# Nanobody substitutions at the surface of a DUF2442 protein

The target is a DUF2442 domain-containing protein from Sphingomonas.

Target sequence: MLALEIIGEHEIYVWHVDGVAGRVKFEDGFFHGVFAHLKDSALFDEVDVVCGAVAWPGELDIAPDAMHDELAAHGEWILN

Starting nanobody, numbered sequentially along the chain: QVQLQESGGGLVQAGGSLRLSCAASGIIYNPQARAWYRQTPGKQRERIAIIFRGGDEVYVDSVKGRFTISRDDAKNTMYLQMNSLIPEDTAVYYCNLRDINSGGFEKFWGRGTQVTVSS

This is the structural model for those sequences.
């Protein structure tokens, strides 16, 4: 289970109930394919937690295990 | 169960300073973040500053360099130092606390304190 806060352009902060937390920054290399339209901050800012995952409308999500493991290992995650 | 109370608001001239305080009472289990929001009539409440458990601070552009969030964990109190105030800073200011307890994530809100900046 996680929560999120939008903290800047293409940047969120994520908390897990076990205390794993950190910044998640989405850089230009992330915005390809099915994610390409999220480069528009108005669409990116529709991000929310859906079924325990960071997700956007259109069934787009970030794998929750990958999110947790990256933040646990590094305290942050830069997706590019 | 957790109650937040803001203080330090009031009337100040442009260019002046204020320090807002937010005292928390009740049981706080695992505080994750503390934040200040502000709201003007007819607009949505805006988060202007947040400090995370790890010490990271984030500000909106309109207050960067002028406002500083801080906390005193021993007193369960957070602060907002507001310098170089301008009339556009006039708003009701709310403190906010994010906590993890046995039921999951919780957000707590203060009642708000009015800040009015005159020219």
């Amino acid at each position: 289970m996680l929560a999120l806060e939008i903290i800047g352009e293409h940047e969120i902060y994520v908390w897990h109930v076990d205390g794993v937390a950190g910044r998640v920054k989405f850089e230009d290399g992330f915005f390809h394919g099915v994610f390409a339209h999220l480069k528009d901050s108005a669409l990116f800012d529709e991000v929310d937690v859906v079924c325990g995952a960071v997700a956007w409308p259109g069934e787009l999500d970030i794998a929750p295990d990958a999110m947790h493991d990256e933040l646990a290992a590094h305290g942050e995650w830069i997706l590019n | 169960q957790v109650q937040l109370q803001e203080s330090g608001g009031g009337l100040v001239q442009a260019g002046g300073s204020l320090r807002l305080s937010c005292a928390a009472s009740g049981i706080i289990y695992n505080p994750q973040a503390r934040a200040w929001y502000r709201q003007t009539p007819g607009k949505q409440r805006e988060r202007i500053a947040i400090i995370f458990r790890g010490g990271d601070e984030v500000y909106v552009d309109s207050v960067k360099g002028r406002f500083t969030i801080s906390r005193d964990d021993a007193k369960n109190t957070m602060y907002l130092q507001m310098n170089s105030l301008i009339p556009e800073d006039t708003a009701v200011y709310y403190c906010n606390l994010r906590d993890i307890n046995s039921g999951g994530f919780e957000k707590f809100w203060g009642r708000g304190t009015q800040v009015t900046v005159s020219s």

All structures and binding changes here are computed predictions, not measurements.

## CDR2 and the target's R23

The first design makes two substitutions in CDR2, D56W and V58I, and predicted affinity falls sharply relative to the starting nanobody. The binder's D56 originally lies against the target's R23 and forms a salt bridge with it, while V58 rests on the target's I7. Tryptophan removes the negative charge and adds a bulky ring, and isoleucine needs a little more room than valine. Either could disturb the fit, but the variant has no reliable pose in which to check.

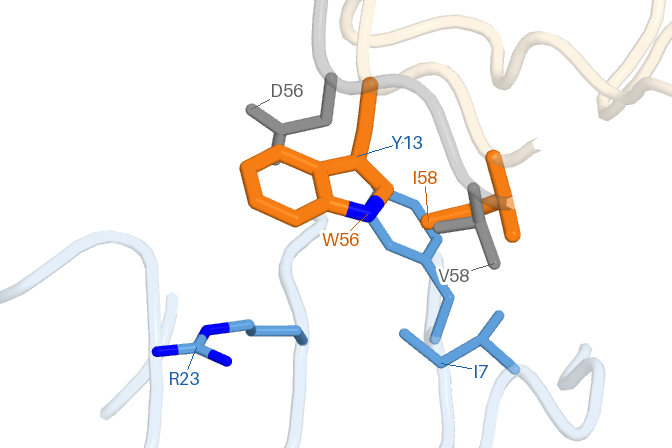
D56W and V58I near the target's I7, Y13 and R23, with old side chains in gray, new ones in orange and target residues in blue. Dashes in these pictures mark polar contacts in a single prediction; the text follows the consensus of the predictions, so the two can differ.

With D56T and R98N, again made on the starting sequence, the complex is predicted to form far less readily. Two salt bridges are given up together: binder D56 with target R23, and binder R98, in CDR3, with target E5. Threonine and asparagine can make hydrogen bonds, but neither carries a charge. The model cannot place this variant with confidence, and the loss cannot be divided between the positions.

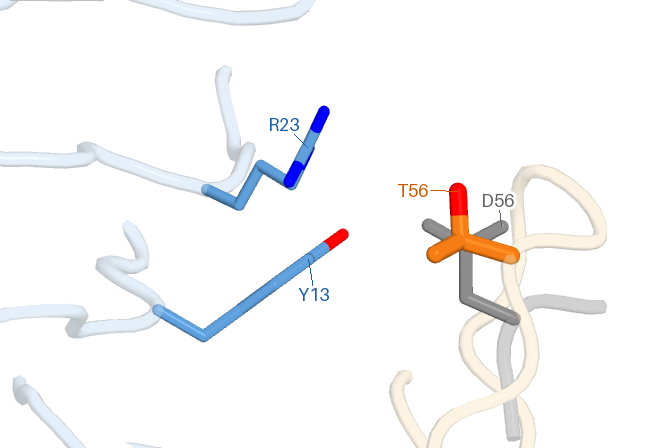
D56T beside the target's Y13 and R23.

## CDR3 along the strand that carries E5

Applying I100L and K107R to the starting nanobody yields a tighter predicted binder. Leucine at 100 sits against the target's V17, as isoleucine did, offering the same hydrophobic bulk with its branch farther from the backbone. K107 had no consistent contact, whereas R107 just reaches the target's E5. The binder's R98 also now leans on the target's W15. These small adjustments may add up to a snugger CDR3, though neither substitution is tested alone. Both are carried forward into the working design.

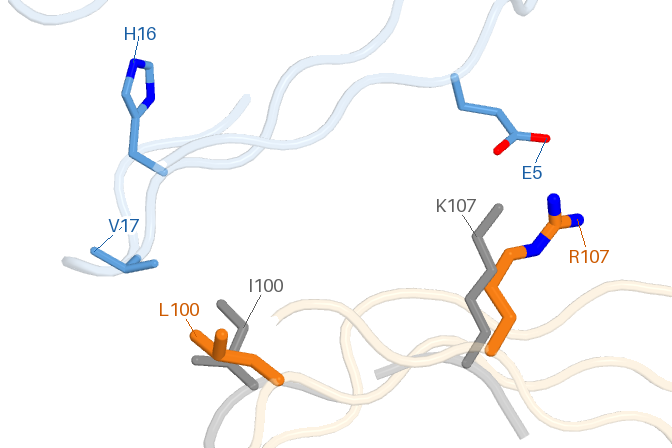
I100L and K107R with the target's E5, H16 and V17.

The variant with R98V and R107K, set against the working design, is a much weaker binder in the model. The binder's R98 paired with the target's E5 and lay against W15, but the short valine keeps neither contact. The restored K107 forms its own salt bridge to E5, yet this does not rescue the design. That suggests position 98 supplies something besides charge, perhaps the reach needed to cover W15.

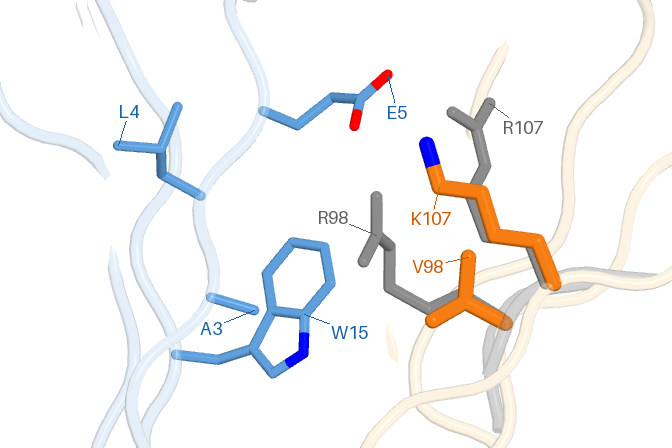
R98V and R107K with the target's A3, L4, E5 and W15.

## The aromatic patch around Y13 and W15

Together, D56I, E57R and F105N likely make the nanobody a looser binder than the working design. The binder's F105 spreads across the target's L2, A3, W15, H16 and V17, while the smaller, polar asparagine keeps only A3. I56 trades the salt bridge to R23 for packing on the target's Y13, and R57 loses the faint touch that E57 had with R23.

New contacts appear elsewhere, with the binder's I50 and F52 against the target's E5 and its L100 against M1. They apparently do not make up for the missing ring and charge pair. Still, a pose survives here without either D56 or F105.

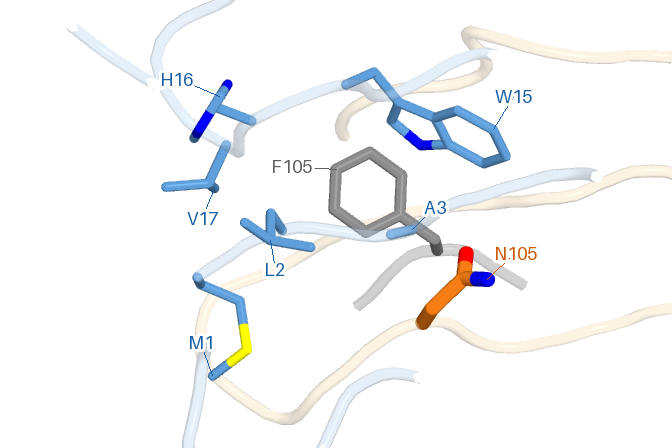
F105N among the target's M1, L2, A3, W15, H16 and V17.

Next, the pair A33G and D56N gives a far worse predicted binder than the working design. In CDR1, the binder's A33 puts its methyl group against the target's W15, and glycine removes that group while making the backbone more flexible. Asparagine is nearly the shape of aspartate but is neutral, so it cannot form a salt bridge with the target's R23. Both changes are small and either might matter, but no dependable pose emerges to separate them.

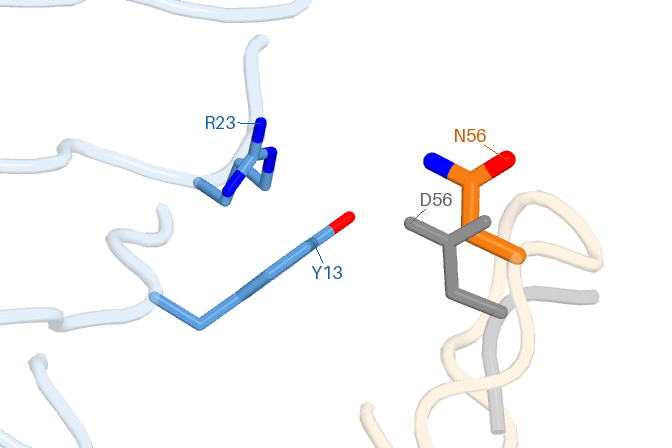
D56N next to the target's Y13 and R23.

Following F52Y, V58I and G104A, computed affinity drops steeply from that of the working design. The binder's F52 nestles against the target's Y13 and W15, where an added hydroxyl would need both space and a hydrogen-bonding partner. V58 only grazes the target's I7 and R23, and G104 only grazes M1. Each substitution adds a little bulk, so crowding is plausible, although the variant's position on the target is too uncertain to show it.

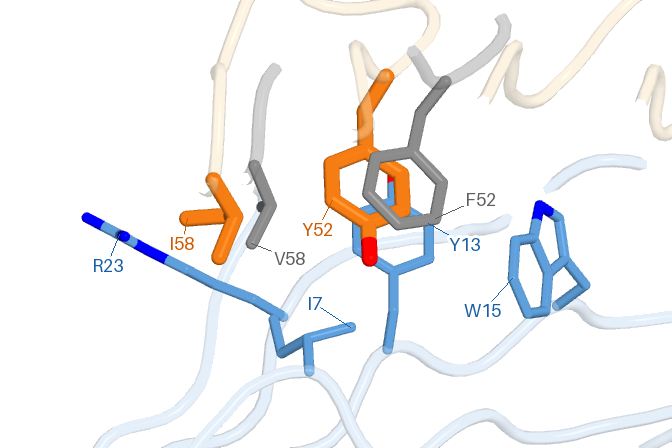
F52Y and V58I facing the target's I7, Y13, W15 and R23.

## Position 98, between E5 and W15

When D56S and R98S are introduced, the modelled complex forms much less readily than with the working design, and no convincing pose is found. The binder loses the salt bridges from these positions to the target's R23 and E5, along with R98's packing on W15. Serine is too short to stand in for an arginine. The result echoes D56T with R98N and leaves the same ambiguity about which position matters more.

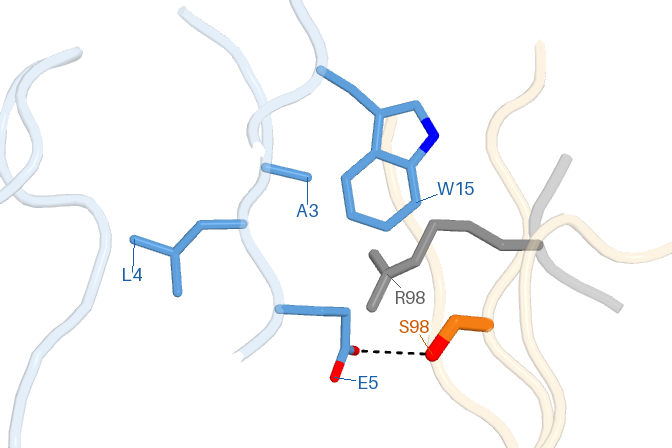
R98S by the target's A3, L4, E5 and W15.

Adding A33S, R98F and G104R to the working design produces a binder that is predicted to hold the target more tightly. F98 gives up the salt bridge to the target's E5, but it keeps the contact with W15 and also packs against A3. Meanwhile, the binder's R107 now forms a salt bridge with E5. S33 touches W15 more lightly than alanine did, and R104 has no lasting contact where glycine brushed M1.

A reasonable reading is that the work has been divided, with a ring covering the nonpolar patch and another arginine meeting the acid. This fits the poor showing of designs with asparagine, valine or serine at 98, all much smaller residues. No variant isolates R98F, however, and all three substitutions join the working design.

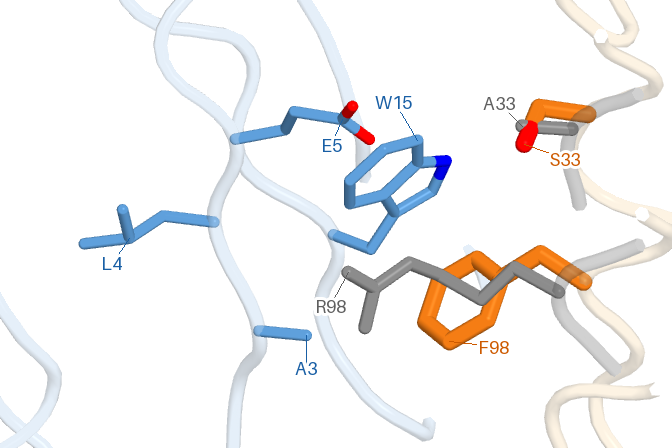
R98F and A33S with the target's A3, L4, E5 and W15.

## Side chains surrounding W15

The I50S, F52R and G103L variant is predicted to be a much weaker binder than this updated working design. The binder's I50 has no regular target contact, and G103 lightly touches V17. The most obvious change is at F52, where a flexible, charged side chain replaces the ring lying on the target's Y13 and W15. Arginine can stack on aromatics, but it is costly to bury. With no trustworthy pose, effects of the other two substitutions on loop shape remain just as possible.

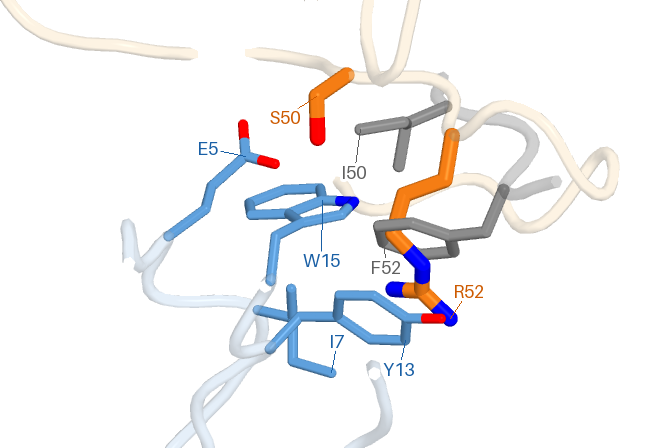
F52R and I50S near the target's E5, I7, Y13 and W15.

Three valines, Q32V, F98V and L100V, likely make the nanobody far looser on the target than the working design. V32 still lies against the target's W15, V100 still meets V17, and the binder's F105 gains a contact with M1. The clear loss is at 98, where valine leaves the target's A3 and only skims W15. Both designs containing V98 fare badly, which suggests that this position needs size as well as a nonpolar surface.

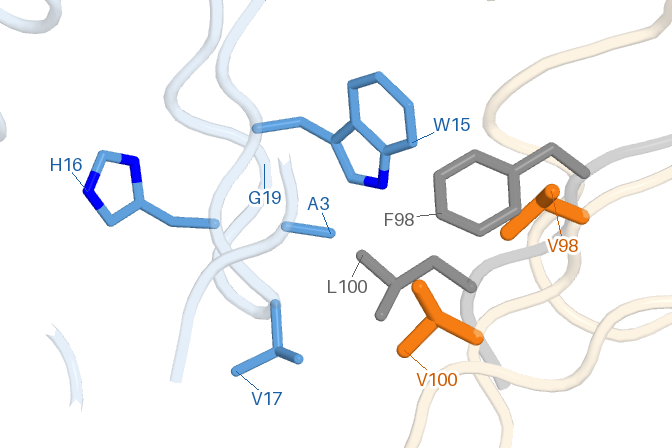
L100V and F98V with the target's A3, W15, H16, V17 and G19.

For S33Y, F52I and F105Y, the prediction is a far worse binder than the working design, without a credible pose. A large ring replaces the binder's S33 at the edge of the target's W15, while F52 loses the ring that lay on Y13 and W15. Y105 stays aromatic but brings a hydroxyl to the largely nonpolar site between the target's L2 and V17. All three alter the neighbourhood of W15, so this design cannot say whether Y105 alone would be tolerated.

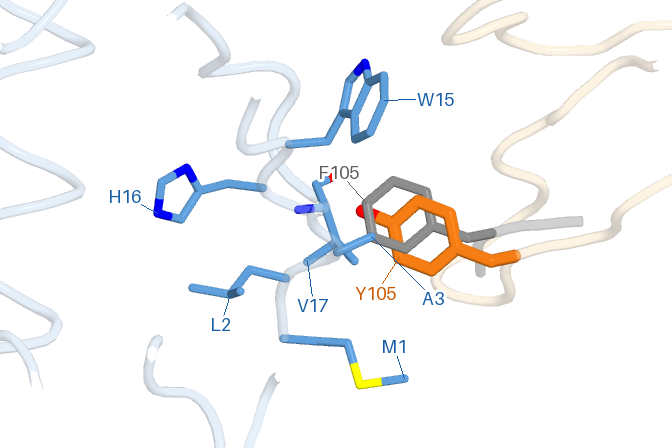
F105Y, with the variant laid onto the earlier design's pose, among the target's M1, L2, A3, W15, H16 and V17.

Relative to the working design, expected affinity decreases greatly after F52V, D56Y and F105V. The binder's F52 and F105 both pack on the target's W15, and valines probably cannot fill the space those rings leave. Tyrosine at 56 also removes the charge that paired with the target's R23. This reasoning rests on the old contacts, since the model settles on no clear arrangement for the variant.

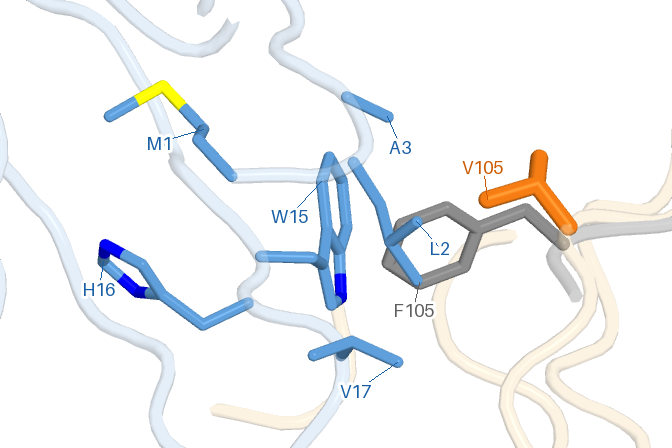
F105V, from the design with F52V and D56Y, beside the target's M1, L2, A3, W15, H16 and V17.

With S33K, D56A and F105V, the complex is computed to form far less readily than with the working design. The binder keeps F52 this time, but again no firm pose results. Alanine cannot pair with the target's R23, valine offers less surface to the patch that F105 covered, and a long, charged lysine replaces the small serine beside W15. Any of these could contribute.

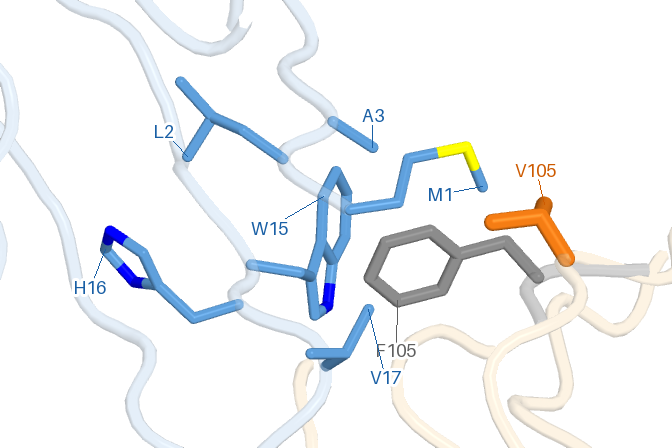
F105V, from the design with S33K and D56A, beside the target's M1, L2, A3, W15, H16 and V17.

## The loops near V17 and G19

P31I and R53A yield a binder about equivalent to the working design in predicted affinity. Neither binder position holds a steady contact with the target, before or after substitution. R53 made a hydrogen bond to the backbone of the target's G19 in the starting complex, but that bond is already absent from the working design, so there seems little to lose. The substitutions are not carried forward.

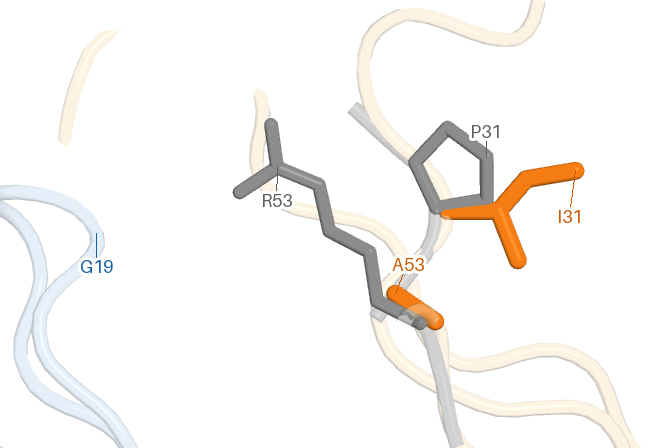
R53A and P31I near the target's G19.

Set against the working design, the G103R, F105I and R107W variant is a far weaker predicted binder. Isoleucine replaces the binder's broadly packed F105 ring, and tryptophan cannot maintain R107's salt bridge to the target's E5. Arginine at 103 puts a long side chain where glycine just touched the target's V17. CDR3 may lose both packing and charge pairing, though the pose is too uncertain to confirm it.

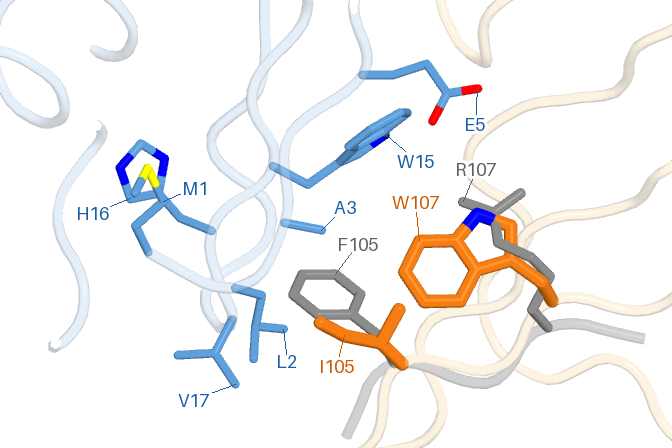
F105I and R107W with the target's M1, L2, A3, E5, W15, H16 and V17.

## What the target wants from a binder

The best design overall carries A33S, R98F, I100L, G104R and K107R. It is predicted to bind far better than the starting nanobody, with moderate confidence in the modelled interface.

Its sequence: QVQLQESGGGLVQAGGSLRLSCAASGIIYNPQSRAWYRQTPGKQRERIAIIFRGGDEVYVDSVKGRFTISRDDAKNTMYLQMNSLIPEDTAVYYCNLFDLNSGRFERFWGRGTQVTVSS

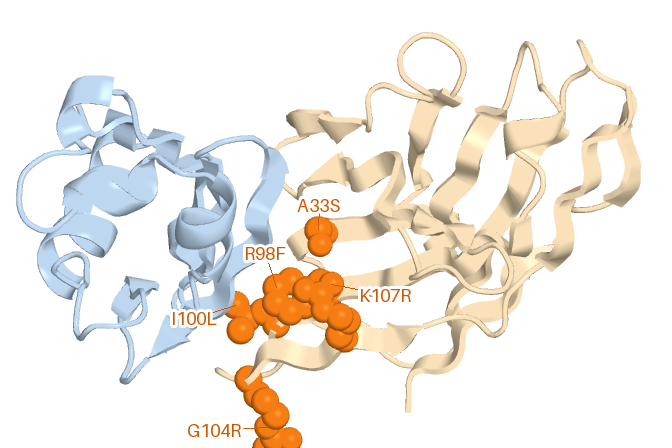
The whole final complex, with the target in pale blue, the binder in pale orange and side chains that differ from the start as orange spheres.

The predictions favor a cluster of rings around the target's W15. The binder's F52 covers Y13 and W15, F98 covers A3 and W15, and F105 spans L2, A3, W15, H16 and V17. The binder's Q32 adds to the packing on W15, and leucine at 100 suits the target's V17. Position 33 does well with a small alanine or serine.

They also favor complementary charges around this cluster. The binder's D56 pairs with the target's R23, and R107 and the framework residue R47 pair with E5. R47, which is never varied, also hydrogen-bonds to the backbone of the target's I6. Binder positions 31 and 53 appear more forgiving.

The changes to avoid, as far as the predictions go, are small side chains at 98, replacing phenylalanine at 52 or 105, and removing the negative charge at 56. Every design with one of these fares worse, but each also carries other substitutions, so the overall pattern is firmer than the case for any single position.